The target is a winged helix-turn helix domain-containing protein from Thioflexithrix psekupsensis, possibly a single domain of the full protein. Its binding site is a mostly helical surface near the amino terminus, where hydrophobic side chains lie among charged and polar ones.

Target sequence: MANQYPELLELQETGDRREMKRALAVRMSLLGYSRPAVAEVCGCSVQFIDKWKAAYAKSGISGLKLAYKGSEGYLSDQQREHVLQWLNAFDTIAVRSLKEYLEKEWDVVYCSETSYVQLLEQAGFCYEKSQKLNPQRLWHKM

The starting design is a 64-residue minibinder: MKPVSEMTDEELVEEARKRVPPLFEALKHPELRESIEKLIPDQGSPETQELVMRLARKLREEEQ

Computed backbone of the complex, before any changes:
Amino acid sequence: MANQYPELLELQETGDRREMKRALAVRMSLLGYSRPAVAEVCGCSVQFIDKWKAAYAKSGISGLKLAYKGSEGYLSDQQREHVLQWLNAFDTIAVRSLKEYLEKEWDVVYCSETSYVQLLEQAGFCYEKSQKLNPQRLWHKM
Amino acid sequence: MKPVSEMTDEELVEEARKRVPPLFEALKHPELRESIEKLIPDQGSPETQELVMRLARKLREEEQ
Repeated sequence: MANQYPELLELQETGDRREMKRALAVRMSLLGYSRPAVAEVCGCSVQFIDKWKAAYAKSGISGLKLAYKGSEGYLSDQQREHVLQWLNAFDTIAVRSLKEYLEKEWDVVYCSETSYVQLLEQAGFCYEKSQKLNPQRLWHKM
Repeated sequence: MKPVSEMTDEELVEEARKRVPPLFEALKHPELRESIEKLIPDQGSPETQELVMRLARKLREEEQ
């Protein structure tokens, strides 16, 4: 068991925190741990597990490593639709909640606020910038 | 009931089995344990983090 998937074990032990989490989730899944068990051990969603298993199946260990990409960064079109569906369940939301969701659920962290704003606007939210009218700094669905 | 720092080893094992069964089982494997220890500070409550870290230390010492 300890010798299985040695490239995953290496990334699990030496990778950046996000790479380590991906590698652990994938390796545990391939070793036969249930998806709920993997999710609890890794502190992730089932969707996170499925995402990174697919990336590993397609591209091997390289598919799990952090990569620099353009403005949309790290969400596929299908993943974006899931994010927009999740956002539609709220009448109001803070940007911090979206940031936490993207990191925990999808392992996505944008370097600029603009990327989060664009997702919120695409989901139909608007922001009242008047501190008097919006003291909680919430985005509101139109 | 009692703080994790005040638990006996027997109490620690029982609480881990009850509160975090998948983590308890995964920690028995040294290669998973090492990775879990690196990731656990970013997840769960401070009490759960302390429980997991103490259990990992206990299991490592027993393997000496």

All structures here are computed, and every statement about binding comes from a prediction, not a measurement.

Trial 1, Ala26Asn + Glu31Asp, ranks far worse than the starting design. Originally, Ala26 in the binder's second helix rests on target Val41, while Glu31 in its third helix lies against target Ala2 and Leu9 and makes a backbone hydrogen bond to Gln12. Polar asparagine may suit the valine poorly, but the variant cannot be placed reliably, and neither substitution can be blamed alone.

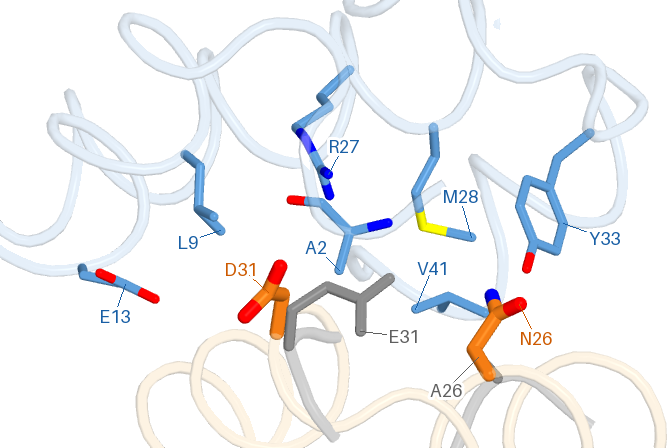
Ala26Asn + Glu31Asp laid onto the earlier pose, with old side chains gray, new ones orange and target residues, including Ala2, Leu9 and Val41, blue. These views use one predicted model apiece and draw its polar contacts as dashes; the text counts only contacts that most of the models share.

Trial 2, Glu31Phe, is predicted to weaken binding greatly. The ring still meets target Ala2 and Leu9, but binder Ser35 loses its packing against target Gln12, and binder Lys38 its hydrogen bond to the backbone of target Glu13. Replacing an acid with a bulky, uncharged group may disturb how the third helix sits.

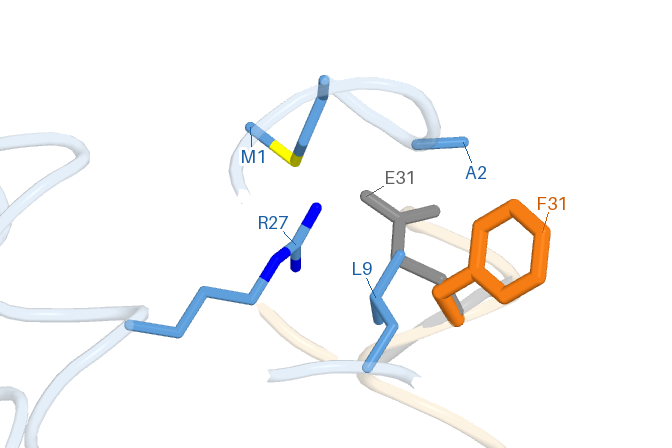
Glu31Phe with target Met1, Ala2, Leu9 and Arg27.

Trial 3, Ser35Thr, is computed to be favorable and becomes the running best. In the third helix, serine hydrogen-bonds to target Gln12 and sits against both it and Leu24. Threonine keeps these contacts and adds a hydrogen bond to the Gln12 backbone, while binder Gln43 settles against target Gly43. The extra methyl group probably helps orient the hydroxyl, a small change that preserves the existing chemistry.

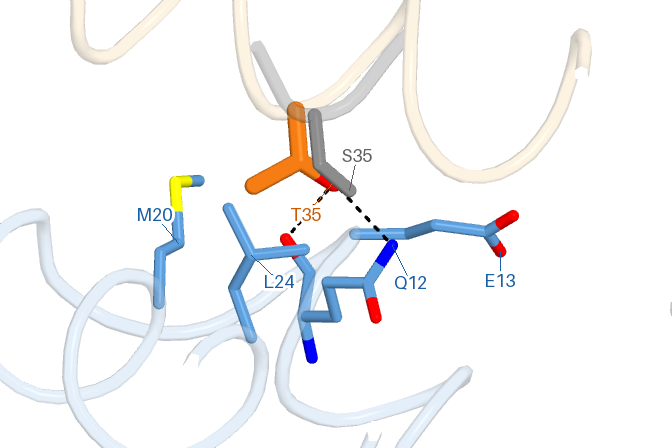
Ser35Thr with target Gln12, Glu13, Met20 and Leu24.

Trial 4, Ile36Leu + Gln43Glu, is strongly disfavored by the calculation. Leucine, in the third helix, keeps isoleucine's contact with target Val41 and also reaches Leu24. In the following loop, binder Gln43 had hydrogen-bonded to the backbone of target Val41 and touched Gly43; glutamate instead forms a salt bridge with target Lys21. The lost hydrogen bond may outweigh the gains, though the two substitutions are not separated.

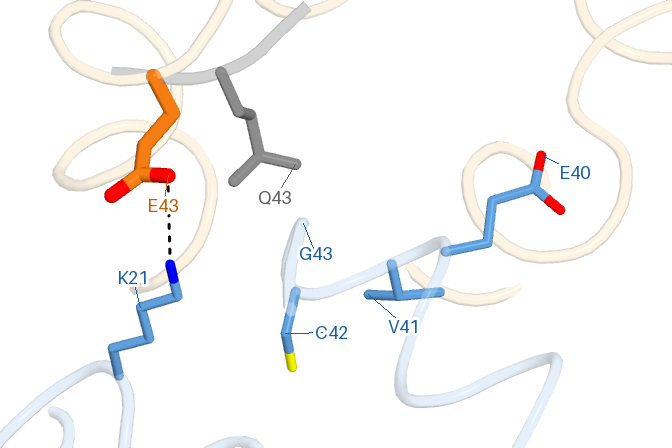
Gln43Glu with target Lys21, Val41 and Gly43.

Trial 5, Pro22Gly, ranks far worse than the running best. The proline, in the second helix, fits against target Ala37 and Glu40, whereas glycine only grazes Tyr33. Binder Ala26 shifts from target Val41 to Tyr33, and binder Gln43 loses its hydrogen bond. Proline plausibly supplies both a packing surface and the rigidity that holds other contacts in place.

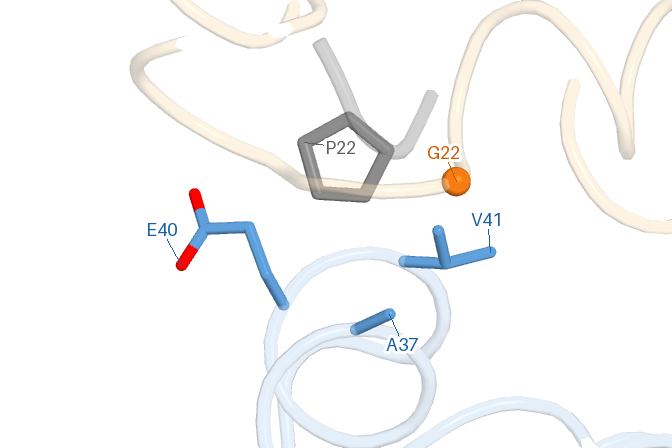
Pro22Gly with target Ala37, Glu40 and Val41.

Trial 6, Val20Ile + Lys38Arg, leaves predicted binding about the same and is not kept. At binder loop position 20, either side chain hardly reaches target Glu40. In the third helix, arginine preserves lysine's hydrogen bond to the target Glu13 backbone and its contact with Met20. A new backbone hydrogen bond to target Arg17 brings no evident benefit.

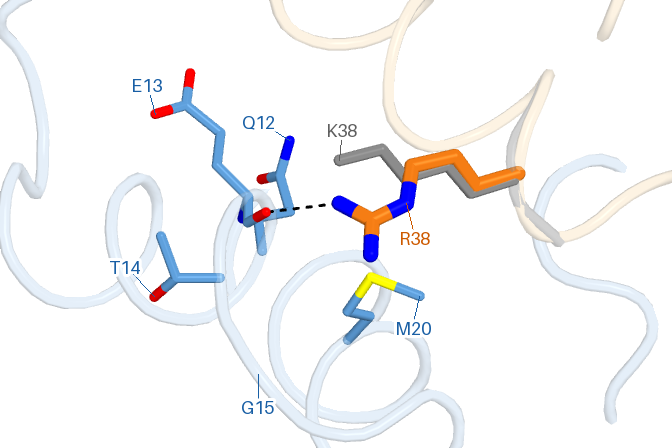
Lys38Arg with target Gln12, Glu13 and Met20.

Trial 7, Leu23Ile + Lys38Pro, is much less likely to bind, by the model. Isoleucine, in the second helix, retains leucine's contact with target Val41 and adds Glu40. Proline stays against target Met20 but loses the hydrogen bond to Glu13, and binder Leu32 leaves target Tyr33. Proline lacks the amide hydrogen that a helix relies on, so it is the likelier cause, although it is not tested alone.

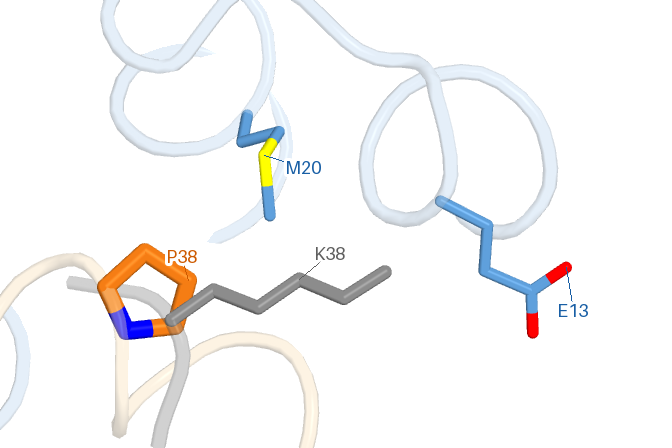
Lys38Pro with target Glu13 and Met20.

Trial 8, Glu31Val, is computed to be highly unfavorable. Valine keeps glutamate's contacts with target Ala2, Leu9 and Gln12, yet binder Thr35 loses its bond to the Gln12 backbone. Two hydrophobic residues of very different size have now fared badly here, which suggests that packing alone does not satisfy this position and that its charge matters.

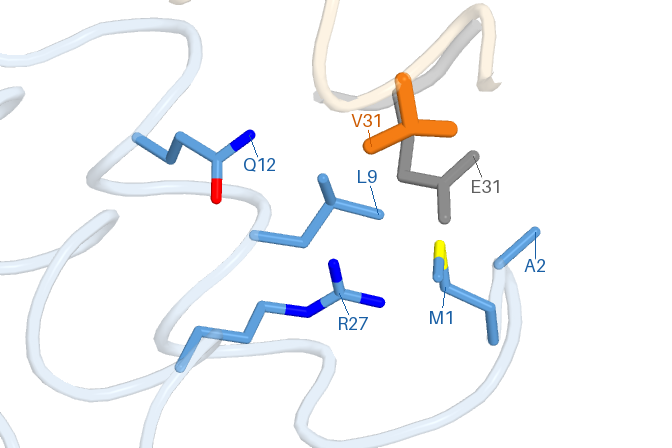
Glu31Val with target Ala2, Leu9, Gln12 and Arg27.

Trial 9, Glu34Gln + Gln43Glu, is predicted to weaken binding sharply. Glu34, in the binder's third helix, lies near the like charge of target Glu13, so neutralizing it should ease repulsion. However, Glu43 again gives up target Val41 and Gly43, this time merely brushing Lys104. The shared substitution is the main suspect: a carboxylate cannot donate a hydrogen bond to a backbone carbonyl as glutamine's amide can.

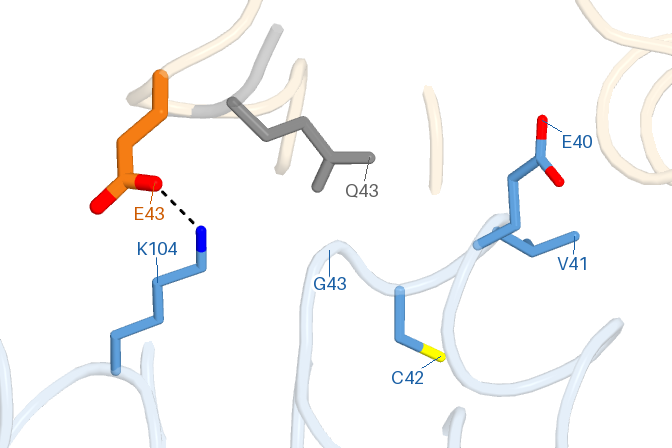
Gln43Glu with target Val41, Gly43 and Lys104.

Trial 10, Lys38Arg alone, ranks level with the running best and is set aside. As before, arginine keeps the contacts with target Glu13 and Met20 and gains a backbone bond to Arg17, while binder Gln43 slips off target Gly43. The two long, basic side chains appear interchangeable.

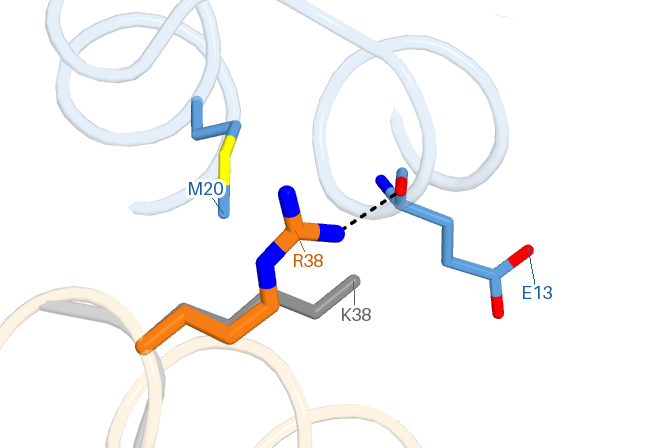
Lys38Arg with target Glu13 and Met20.

Trial 11, Leu39Tyr, is heavily disfavored by the calculation. Leu39, in the binder's third helix, leans on target Lys21, and with tyrosine the model finds no dependable arrangement of the complex. The ring may be too large for the space, but there are no new contacts to confirm this.

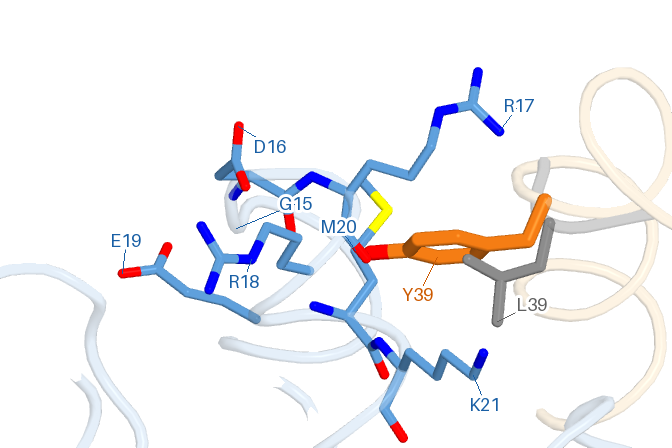
Leu39Tyr laid onto the earlier pose, with target Arg17, Met20 and Lys21.

Trial 12, Arg19Gln + Glu34Asp, is computed to be neutral and is not carried forward. Position 19, in the binder's first helix, scarcely meets target Glu40 with either residue. The shorter Asp34 withdraws from target Glu13 and has no consistent partner, so the original repulsion seems to cost little.

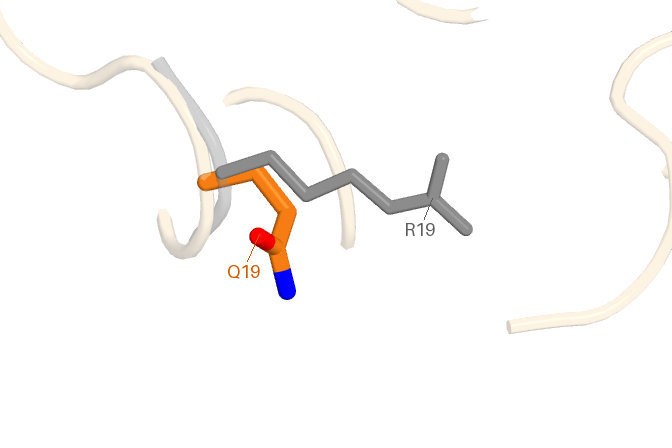
Arg19Gln, with no target residue near enough to be drawn.

Trial 13, Lys38Gln + Asp42Phe, also ranks about the same, and the running best stands. Gln38 remains against target Met20 but drops the bond to Glu13. In the binder's loop, Phe42 replaces aspartate's salt bridge to target Arg17 with packing on that same residue. Either these polar contacts are dispensable or the ring makes up for them.

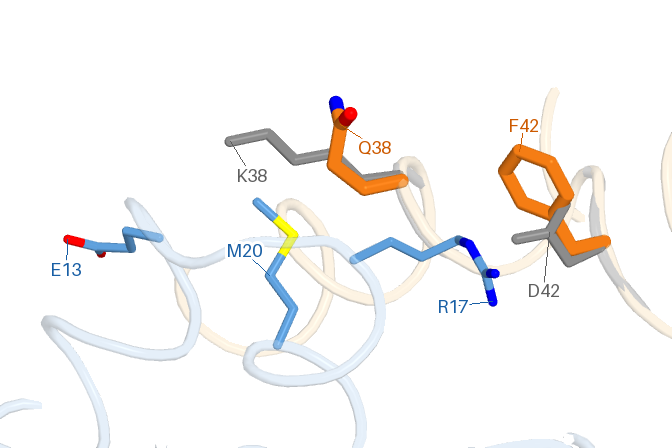
Lys38Gln + Asp42Phe with target Glu13, Arg17 and Met20.

Trial 14, Asp42Tyr, makes no appreciable difference to predicted binding and is not adopted. Tyrosine likewise trades the salt bridge for packing against target Arg17, while binder Gln43 gains a bond to the target Cys42 backbone and leaves Gly43. Arginine can partner either an acid or an aromatic ring, apparently about equally well here.

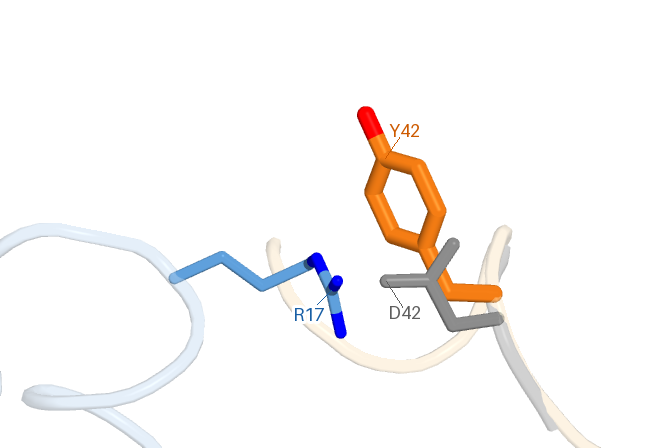
Asp42Tyr with target Arg17.

Trial 15, Leu23Tyr + Glu31Asp, is predicted to strengthen binding, and both substitutions join Ser35Thr in the running best. Tyr23 keeps leucine's contact with target Val41, extends over Glu40 and hydrogen-bonds to that residue's backbone. Asp31 retains the contacts with target Ala2, Leu9 and Gln12, and adds packing against Met1 and a salt bridge with Arg27. The shorter acid seems to place its charge better, though either substitution could account for the gain. Since Asp31 is acceptable here, Ala26Asn becomes the likelier problem in trial 1.

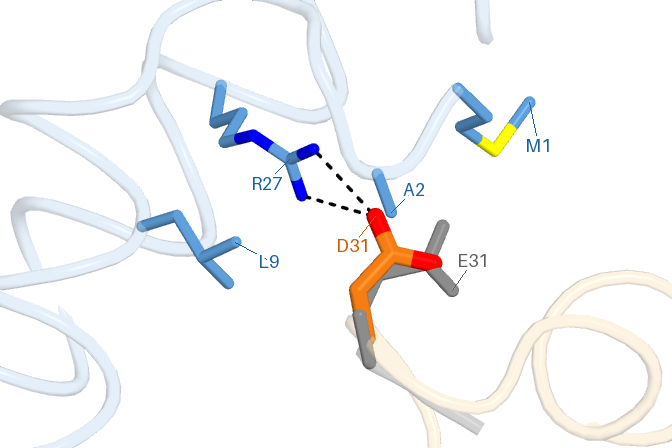
Glu31Asp with target Met1, Ala2, Leu9 and Arg27.

Trial 16, Leu32Arg + Leu39Phe, ranks far worse than the new running best. In the third helix, Leu32 had nestled among target Met1, Met28 and Tyr33, and Leu39 against Lys21. The variant has no trustworthy modelled placement. A charge in that hydrophobic patch could be responsible, as could another ring at position 39.

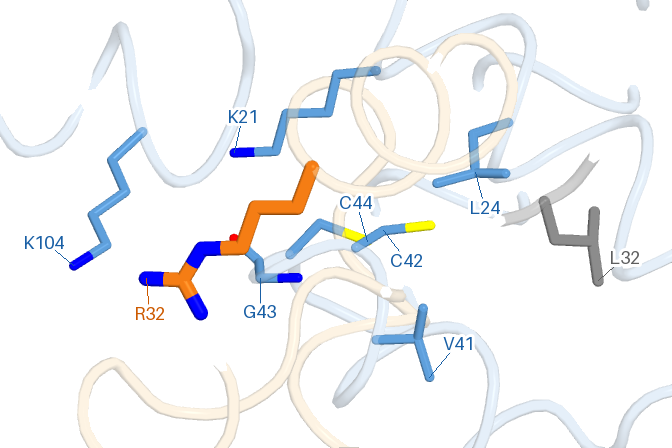
Leu32Arg laid onto the earlier pose, with target Lys21, Leu24 and Val41.

Trial 17, Gln43Trp, is far less likely to bind, by the model. Glutamine had bonded to the backbone of target Val41 and touched Gly43, while the tryptophan variant cannot be docked with confidence. Tryptophan can also donate a hydrogen bond, but its rigid bulk probably prevents the same close approach.

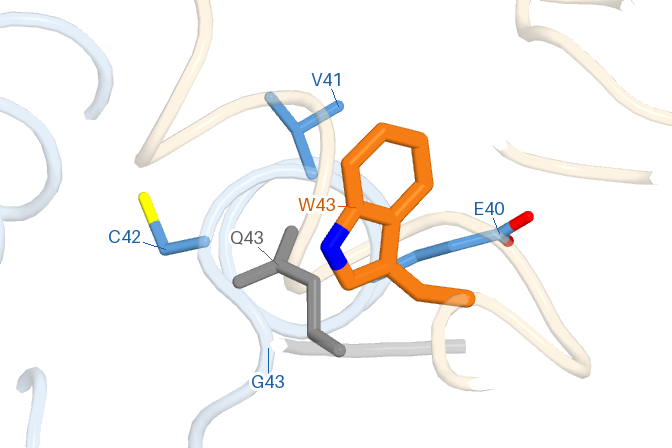
Gln43Trp laid onto the earlier pose, with target Glu40, Val41, Cys42 and Gly43.

Trial 18, Tyr23His + Glu25Ala, is computed to be very unfavorable. Binder Tyr23 had engaged target Glu40 and Val41, whereas Glu25, on the same helix, only skimmed Tyr33. Histidine may be too short and polar to stand in for tyrosine, but the variant's placement is uncertain and an effect of the alanine cannot be excluded.

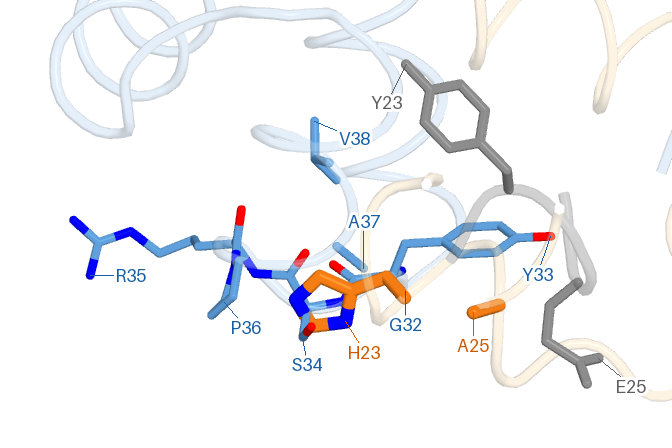
Tyr23His + Glu25Ala laid onto the earlier pose, with target Tyr33, Pro36 and Ala37.

The best design overall is that of trial 15, carrying Leu23Tyr + Glu31Asp + Ser35Thr. It ranks far better than the start, and its interface is predicted with confidence.

Final sequence: MKPVSEMTDEELVEEARKRVPPYFEALKHPDLRETIEKLIPDQGSPETQELVMRLARKLREEEQ

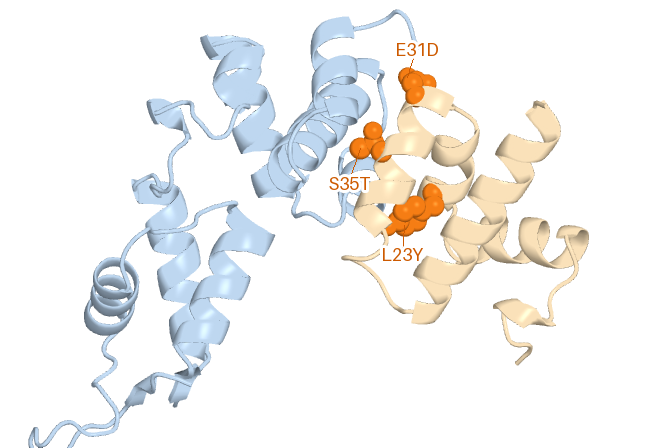
The whole final complex, with the target pale blue, the binder pale orange and the side chains that differ from the start as orange spheres.

The predictions favor a binder that covers this target's hydrophobic patches with closely fitting side chains and adds polar contacts around them. On the second helix, that means Pro22 against target Ala37 and Glu40, Tyr23 over Glu40 and Val41, and a small Ala26 beside Val41. On the third, they favor an acid at position 31, with aspartate reaching target Arg27, and threonine at 35 to hydrogen-bond with target Gln12. Aliphatic Leu32, Ile36 and Leu39 supply further packing, and the loop's Gln43 offers an amide to the backbone of target Val41.

Binder positions 19, 20, 34, 38 and 42 accept some changes without predicted gain. The calculations disfavor glycine at 22, hydrophobic residues at 31, tyrosine at 39 and tryptophan at 43. On the less certain evidence of paired substitutions, they also argue against histidine at 23, asparagine at 26, arginine at 32, proline at 38, phenylalanine at 39 and glutamate at 43.